# Designing a minibinder against a Bacteriophage T5 Orf172 DNA-binding domain-containing protein

Target sequence: MRMRFRTCYLYVLPLAYEDILKLGISHDPLARAQAFSRRYYEFFDLSRSLLVEFDSRREAQARETELHRKLRDWNAVQPITVPGVAEGKTEWYRGAYAALLADISDDAASGYTVHAPALGWW

Starting binder: SELFQAMIEVQSFAKKNSGNPKLEPLAEFLEELIEKFKGEPKLVRKIKELYKRVKELEKAGLSPEEAKNEAYKIINELARFIKRLMQ

Structure prediction before any mutation:
């Protein structure tokens, strides 16, 4: 019998009111989104949010690292509207949604569980 | 500080042009920043470099989508540069 690790998500959270997104990993994307805002459903545009499921944090981290490298030219300074105490200050990407969506669509073709968009998941 | 004000200006431009940044308004914005922040020589040198790249891109015959992506990259690079100067 194979031991299973707890699911770790790669998440993409676009802001509702500007063309910038947060890219990261978490075992609990809801808790992560709530750390940015108690009204996360208004702060983020969940209708464009994306989630990719991985069997482990290690696997999710490898994919996240690859995406950070691919997106380095879109890397942006954290928006002024984001609380300064939120972690992940360097994982913001401005103008990158279409490129990221295309890359994540390849994950679905590779057999990963992908929520694109993830609106119903929240 | 002047660097904090420059960051506010860049972030305001990025927000105002969200979803549709264009190279010509970006070039105009960079010209205004050069004059406004002429007391910050490292910043002005970087902005002049980026301005030159924008003017070259304006002549490159880019599709609207390509021009938008290049404008975003330049905006993001400037913001990251200012952040490094503030540290």
């Amino acid at each position: 019998m194979r031991m299973r690790f707890r699911t770790c998500y790669l998440y993409v959270l676009p802001l509702a009111y500007e063309d910038i997104l947060k890219l990261g990993i978490s075992h609990d994307p809801l808790a992560r989104a709530q750390a940015f805002s108690r009204r996360y459903y208004e702060f983020f545009d969940l209708s464009r949010s994306l989630l990719v499921e991985f069997d482990s944090r290690r696997e999710a981290q490898a994919r996240e690292t690859e995406l950070h490298r691919k997106l380095r030219d879109w890397n942006a300074v954290q928006p002024i509207t984001v609380p300064g105490v939120a972690e992940g200050k360097t994982e913001w990407y401005r103008g990158a949604y279409a490129a990221l969506l295309a890359d994540i669509s390849d994950d679905a073709a590779s057999g990963y569980t992908v929520h694109a968009p993830a609106l119903g998941w929240w | 500080s002047e660097l904090f004000q420059a960051m506010i200006e860049v972030q305001s431009f990025a927000k105002k042009n969200s979803g549709n940044p264009k190279l010509e308004p970006l070039a105009e914005f960079l010209e205004e920043l050069i004059e406004k922040f002429k007391g910050e020589p490292k910043l002005v040198r970087k902005i002049k470099e980026l301005y030159k790249r924008v003017k070259e891109l304006e002549k490159a015959g880019l599709s609207p989508e390509e021009a938008k992506n290049e404008a975003y990259k330049i905006i993001n690079e400037l913001a990251r540069f200012i952040k490094r100067l503030m540290q």

All structures and mutational effects described here come from computation, and none was measured in the laboratory.

## Trial 1: Ala14→Phe and Asn76→Met

Ala14→Phe with Asn76→Met is computed to be unfavorable, so the starting binder remains the template, the best design so far. Binder Ala14, in helix 1, lies against target Arg94, while Asn76, in helix 4, hydrogen-bonds to the backbone of target Trp74 and Arg94. Methionine cannot replace those bonds, but the variant has no reliable placement, and either mutation could be responsible.

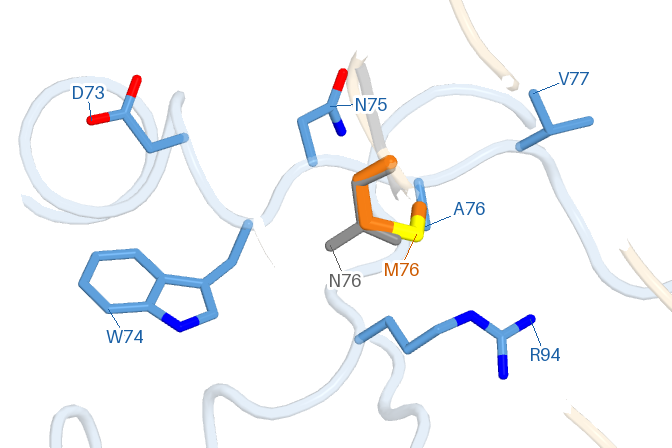
Asn76→Met overlaid on the template's pose near target Trp74, Asn75 and Arg94, with the old side chain gray, the new one orange and target residues blue. These views use one predicted model apiece and draw its polar contacts as dashes; only those that persist from model to model count as bonds in the text.

## Trial 2: Ala14→His and Ala79→Tyr

With Ala14→His and Ala79→Tyr, the binder is predicted to bind worse. The two alanines touch target Arg94 and Val77, respectively. Rings may be too bulky here, although the variant's uncertain pose cannot confirm this.

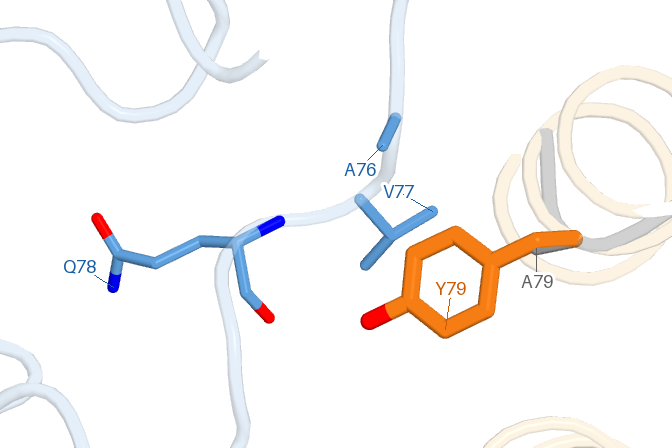
Ala79→Tyr overlaid on the template's pose beside target Ala76, Val77 and Gln78.

## Trial 3: Tyr72→Trp

Tyr72→Trp alone is computed to be unfavorable. Binder Tyr72, in helix 4, hydrogen-bonds to target Asp19 and rests against Arg94 and Gly95. The tryptophan variant cannot be placed with confidence, which suggests that the site needs tyrosine's shape or hydroxyl as well as an aromatic ring.

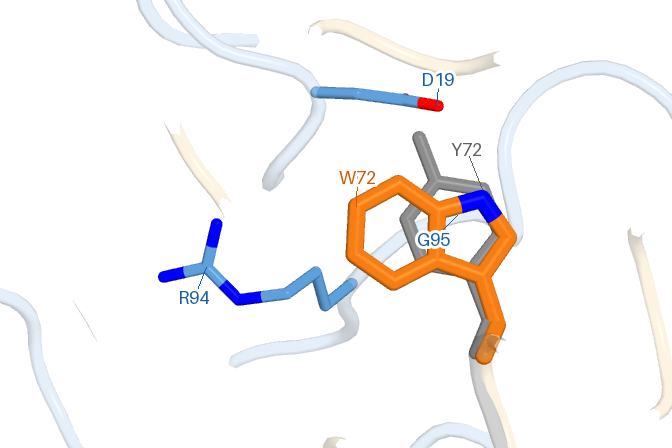
Tyr72→Trp with target Asp19, Arg94 and Gly95.

## Trial 4: Ile8→Val and Lys83→Leu

The variant carrying Ile8→Val and Lys83→Leu is predicted to bind better and becomes the template. Binder Val8 meets target Ile80, where Ile8 made no steady contact. Leu83 keeps the lysine's contact with target Val77, while binder Arg80 loses its packing against target Asn75. Both new side chains face nonpolar partners, so either could supply the gain.

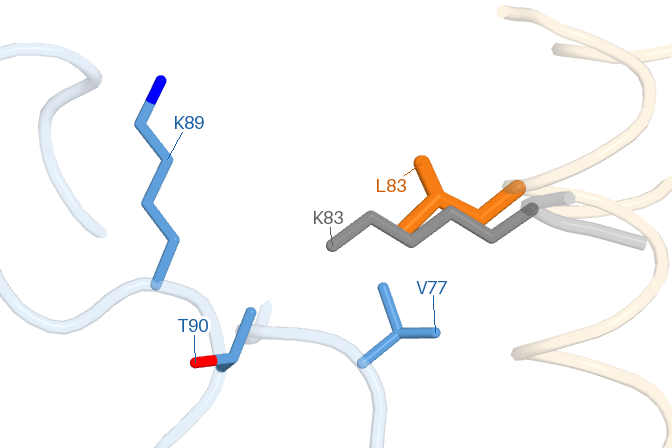
Lys83→Leu with target Val77, Lys89 and Thr90.

## Trial 5: Asn69→His and Tyr72→Asp

Combining Asn69→His with Tyr72→Asp is computed to be unfavorable. Binder His69 gains contact with target Trp74, but Asp72 retains only Arg94, losing Asp19 and Gly95. Binder Met7, Ala14 and Ser18 also lose contacts. Removing the ring and bringing a negative charge near target Asp19 may loosen the interface.

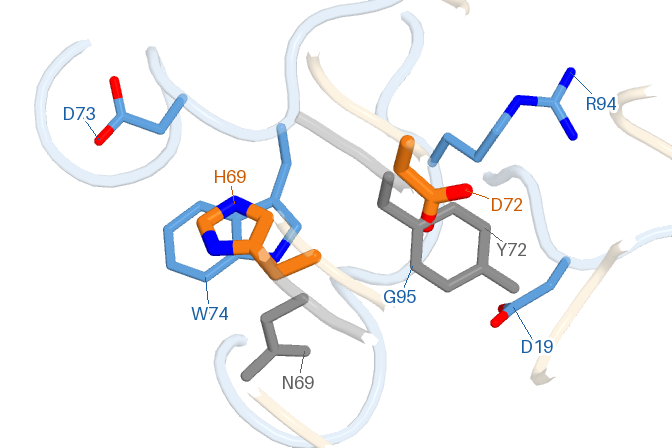
Tyr72→Asp and Asn69→His with target Asp19, Trp74, Arg94 and Gly95.

## Trial 6: Ala14→Met and Lys15→Arg

Ala14→Met plus Lys15→Arg is predicted to bind far worse. In the template, these helix 1 residues touch target Arg94 and Glu18, respectively. Arginine preserves the positive charge, making crowding at position 14 a plausible cause, but no dependable pose emerges to check this.

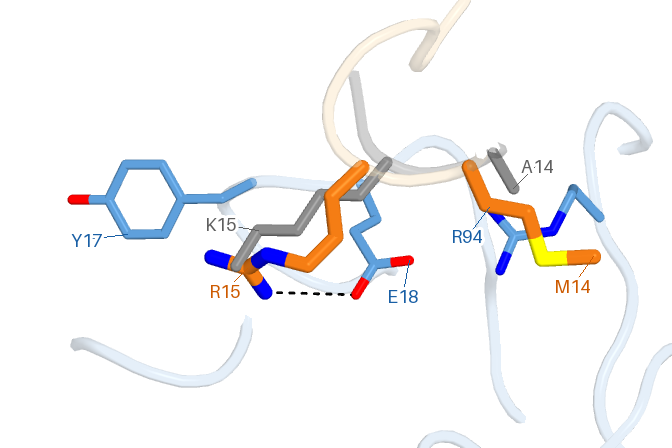
Lys15→Arg and Ala14→Met with target Tyr17, Glu18 and Arg94.

## Trial 7: Lys15→Gln and Gly19→Ile

Lys15→Gln and Gly19→Ile together are computed to be strongly unfavorable. The first removes a positive charge beside target Glu18. The second puts a branched side chain on a binder loop residue that only grazes target Asp19, possibly straining the loop. The resulting pose is too uncertain to separate these explanations.

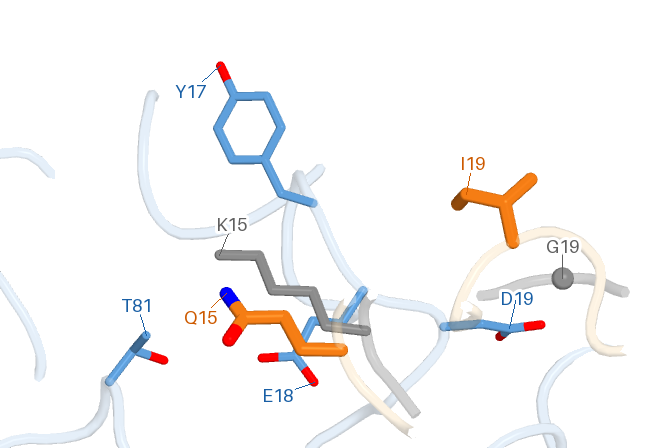
Lys15→Gln and Gly19→Ile with target Tyr17, Glu18 and Asp19.

## Trial 8: Ala79→Glu

With Ala79→Glu, the binder is predicted to bind far better, and this variant becomes the template. Alanine simply touched target Val77. Glutamate keeps that contact, hydrogen-bonds to the Val77 backbone and forms a salt bridge with target Arg94. Nearby, binder Asn76 exchanges packing against Arg94 for hydrogen bonding. The gain belongs to this one mutation, probably because its carboxylate reaches both a backbone amide and a positive charge.

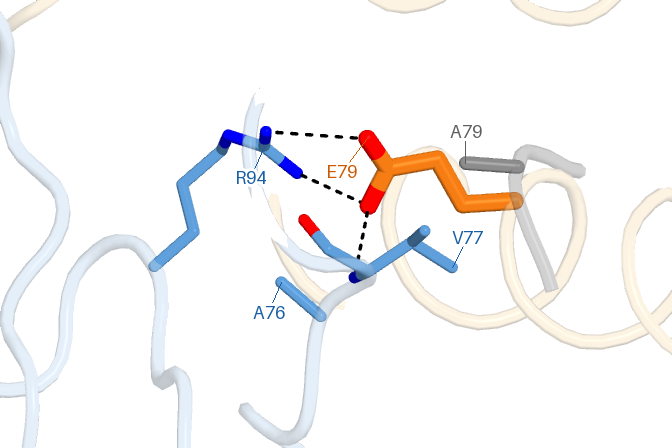
Ala79→Glu with target Ala76, Val77 and Arg94.

## Trial 9: Glu2→Ser and Gln11→Phe

The pair Glu2→Ser and Gln11→Phe is computed to be highly unfavorable. Binder position 2 makes no steady target contact in either form. Gln11, in helix 1, hydrogen-bonds to the backbone of target Gln78 and Ile80. Phenylalanine touches Val77 and Ile80 but cannot make those bonds, the likelier source of the loss. Binder Val8 also parts from Ile80.

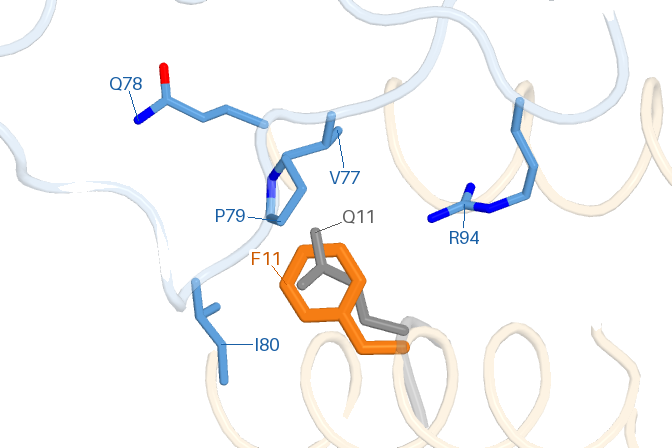
Gln11→Phe with target Val77, Gln78, Pro79 and Ile80.

## Trial 10: Asn76→Leu and Glu79→Ala

Introducing Asn76→Leu and Glu79→Ala gives a design predicted to bind far worse. Neither new side chain can hydrogen-bond to the target backbone or pair with target Arg94, and the binder finds no convincing position. Because Glu79→Ala undoes a large gain, leucine's own effect is unclear.

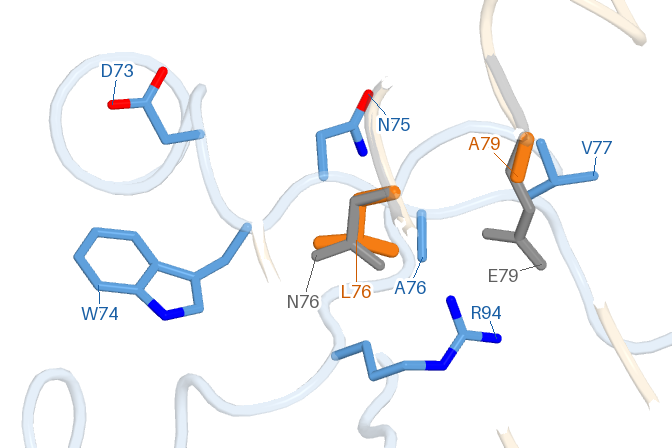
Asn76→Leu and Glu79→Ala overlaid on the template's pose near target Trp74, Val77 and Arg94.

## Trial 11: Val8→Met and Ser18→Asp

Val8→Met with Ser18→Asp is computed to be strongly unfavorable. Binder Met8 still touches target Ile80, and Asp18 keeps the serine's contact with target Glu18 and its hydrogen bond to the Asp19 backbone. The contacts alone do not explain the loss, although an added negative charge beside these acidic residues could be repelled.

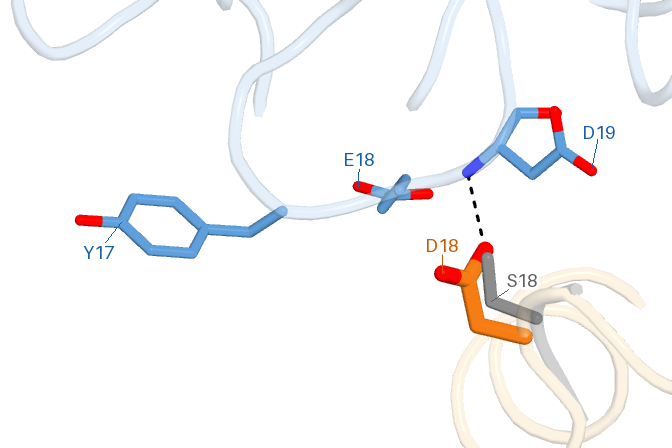
Ser18→Asp with target Tyr17, Glu18 and Asp19.

## Trial 12: Gln11→Tyr

The single mutant Gln11→Tyr is predicted to bind far worse. Tyrosine still touches target Pro79 and Ile80 and adds a hydrogen bond to Glu18. However, the bonds to the Gln78 and Ile80 backbone disappear, as does binder Val8's contact with Ile80. As with phenylalanine, a ring seems a poor substitute for glutamine's amide.

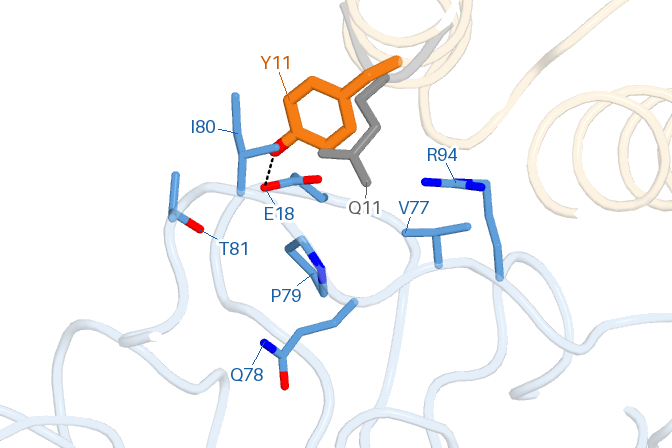
Gln11→Tyr with target Glu18, Gln78, Pro79 and Ile80.

## Trial 13: Asn76→Glu and Glu79→Thr

Together, Asn76→Glu and Glu79→Thr are computed to be very unfavorable, and the variant's placement is unreliable. Glutamate lacks the hydrogen-bond donor that Asn76 offers the target backbone, while threonine cannot form Glu79's salt bridge with target Arg94. Moving the negative charge along helix 4 apparently does not preserve its role.

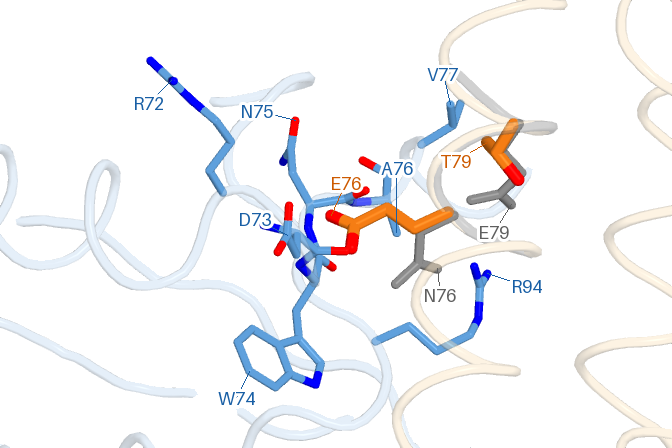
Asn76→Glu and Glu79→Thr overlaid on the template's pose near target Trp74, Val77 and Arg94.

## Trial 14: Arg80→Ile

After Arg80→Ile, the binder is predicted to bind far worse. Binder Arg80, in helix 4, lies along target Asn75 and hydrogen-bonds to its backbone. Isoleucine only brushes Asn75 and Val77, so this position probably needs arginine's reach and polar tip.

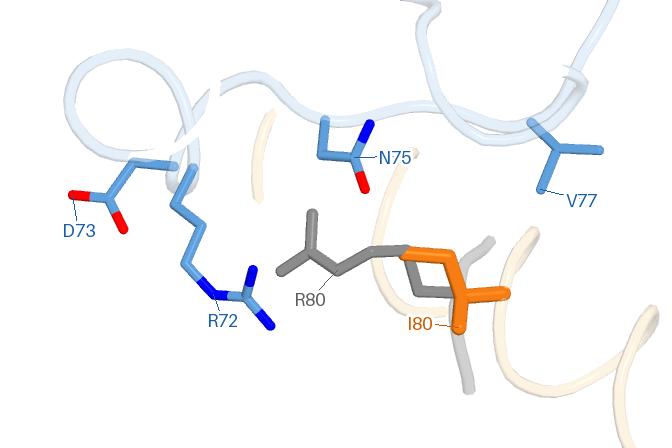
Arg80→Ile with target Arg72, Asp73, Asn75 and Val77.

## Trial 15: Tyr72→Lys and Glu79→Lys

The double mutation Tyr72→Lys and Glu79→Lys is computed to be strongly unfavorable. The binder adopts a different pose, in which neither lysine steadily contacts the target. Both original residues engaged target Arg94, which may repel their positively charged replacements.

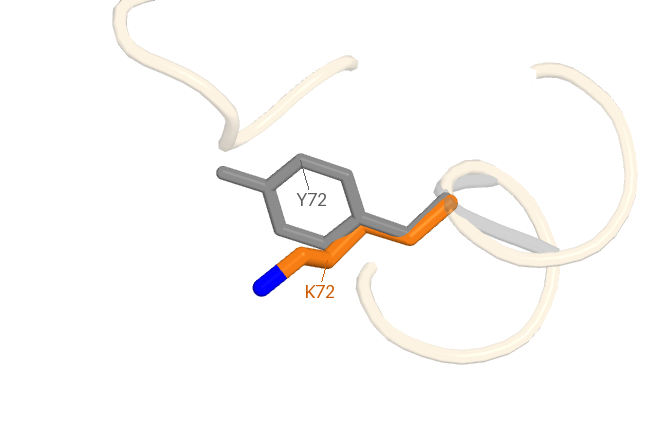
Tyr72→Lys with the old binder overlaid on the new pose, where no target residue is near enough to draw.

## Trial 16: Gln11→Phe and Glu79→Asp

A binder with Gln11→Phe and Glu79→Asp is predicted to bind far worse and has no well-defined pose. Phenylalanine again removes the amide that bonds to the target backbone. Aspartate keeps the charge but may be too short to bridge target Val77 and Arg94, a possibility this pairing cannot test.

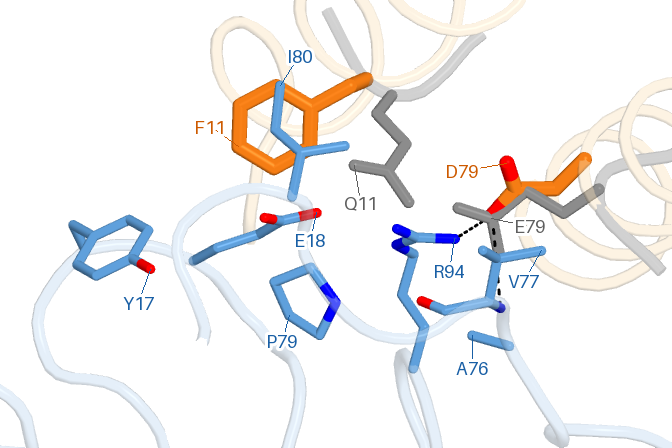
Gln11→Phe and Glu79→Asp with target Val77, Pro79, Ile80 and Arg94.

## Trial 17: Lys73→Ile and Leu83→Phe

Lys73→Ile with Leu83→Phe is computed to be favorable, and both mutations enter the template. Binder Ile73 keeps contact with target Asp73 but loses Trp74, while Phe83 extends from target Val77 to Thr90. Binder Met7, Tyr72 and Glu79 gain contacts with target Ile80, Trp74 and Ala76, respectively. Broader packing may explain the gain, though neither mutation is tested alone.

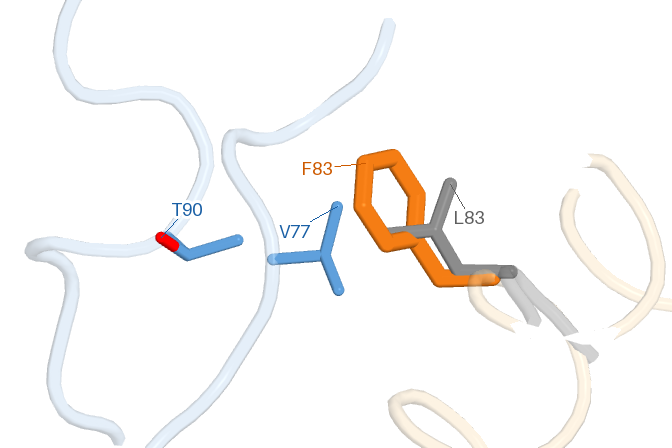
Leu83→Phe with target Val77 and Thr90.

## Trial 18: Ala14→Arg and Asn76→Asp

With Ala14→Arg and Asn76→Asp, the design is predicted to bind far worse. Arginine brings bulk and like charge toward target Arg94. Aspartate matches asparagine's size but loses its hydrogen-bond donor. Either could be disruptive, and the variant cannot be positioned reliably.

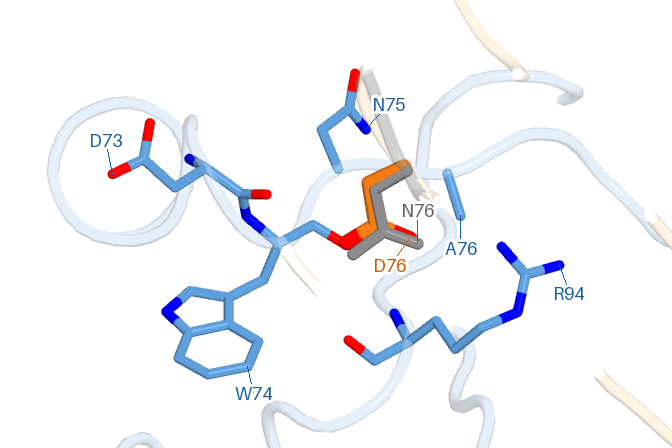
Asn76→Asp overlaid on the template's pose near target Trp74, Asn75 and Arg94.

## The final design

The best design is the template from trial 17, which differs from the start by Ile8→Val, Lys73→Ile, Ala79→Glu and Lys83→Phe. It is predicted to bind far better than the starting binder, with a confidently modelled interface.

Final sequence: SELFQAMVEVQSFAKKNSGNPKLEPLAEFLEELIEKFKGEPKLVRKIKELYKRVKELEKAGLSPEEAKNEAYIIINELERFIFRLMQ

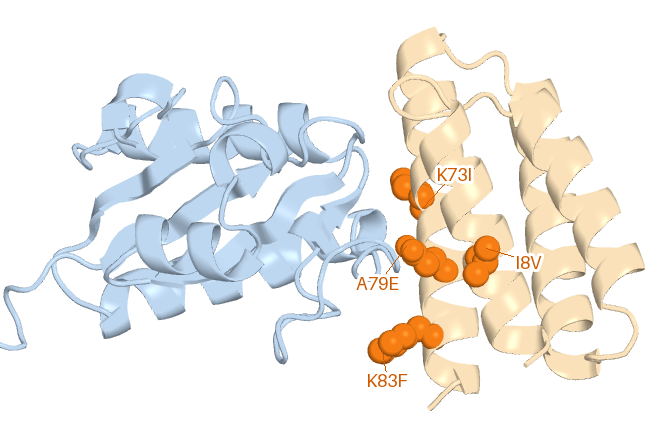
The final complex, with the target pale blue, the binder pale orange and side chains that differ from the start as orange spheres.

## What this target wants from a binder

The predictions favor polar side chains that reach the target's exposed loop backbone. On binder helix 4, Glu79 links target Val77 to Arg94, Arg80 bonds to Asn75, and Tyr72 bonds to Asp19 while resting against Arg94. On helix 1, Gln11 bonds to target Gln78 and Ile80. Single mutations support each of these choices. Binder Asn76, which bonds to target Trp74 and Arg94, and the small Ala14 also appear worth keeping, although both are changed only in combinations.

Around this polar center, the predictions favor nonpolar packing: binder Met7 and Val8 against target Ile80, and Phe83 against Val77 and Thr90. They argue against aromatic rings at binder position 11, bulk at 14 and replacing Tyr72 or the backbone-bonding side chains. More tentatively, they discourage added positive charge facing target Arg94 and added negative charge beside target Glu18 and Asp19.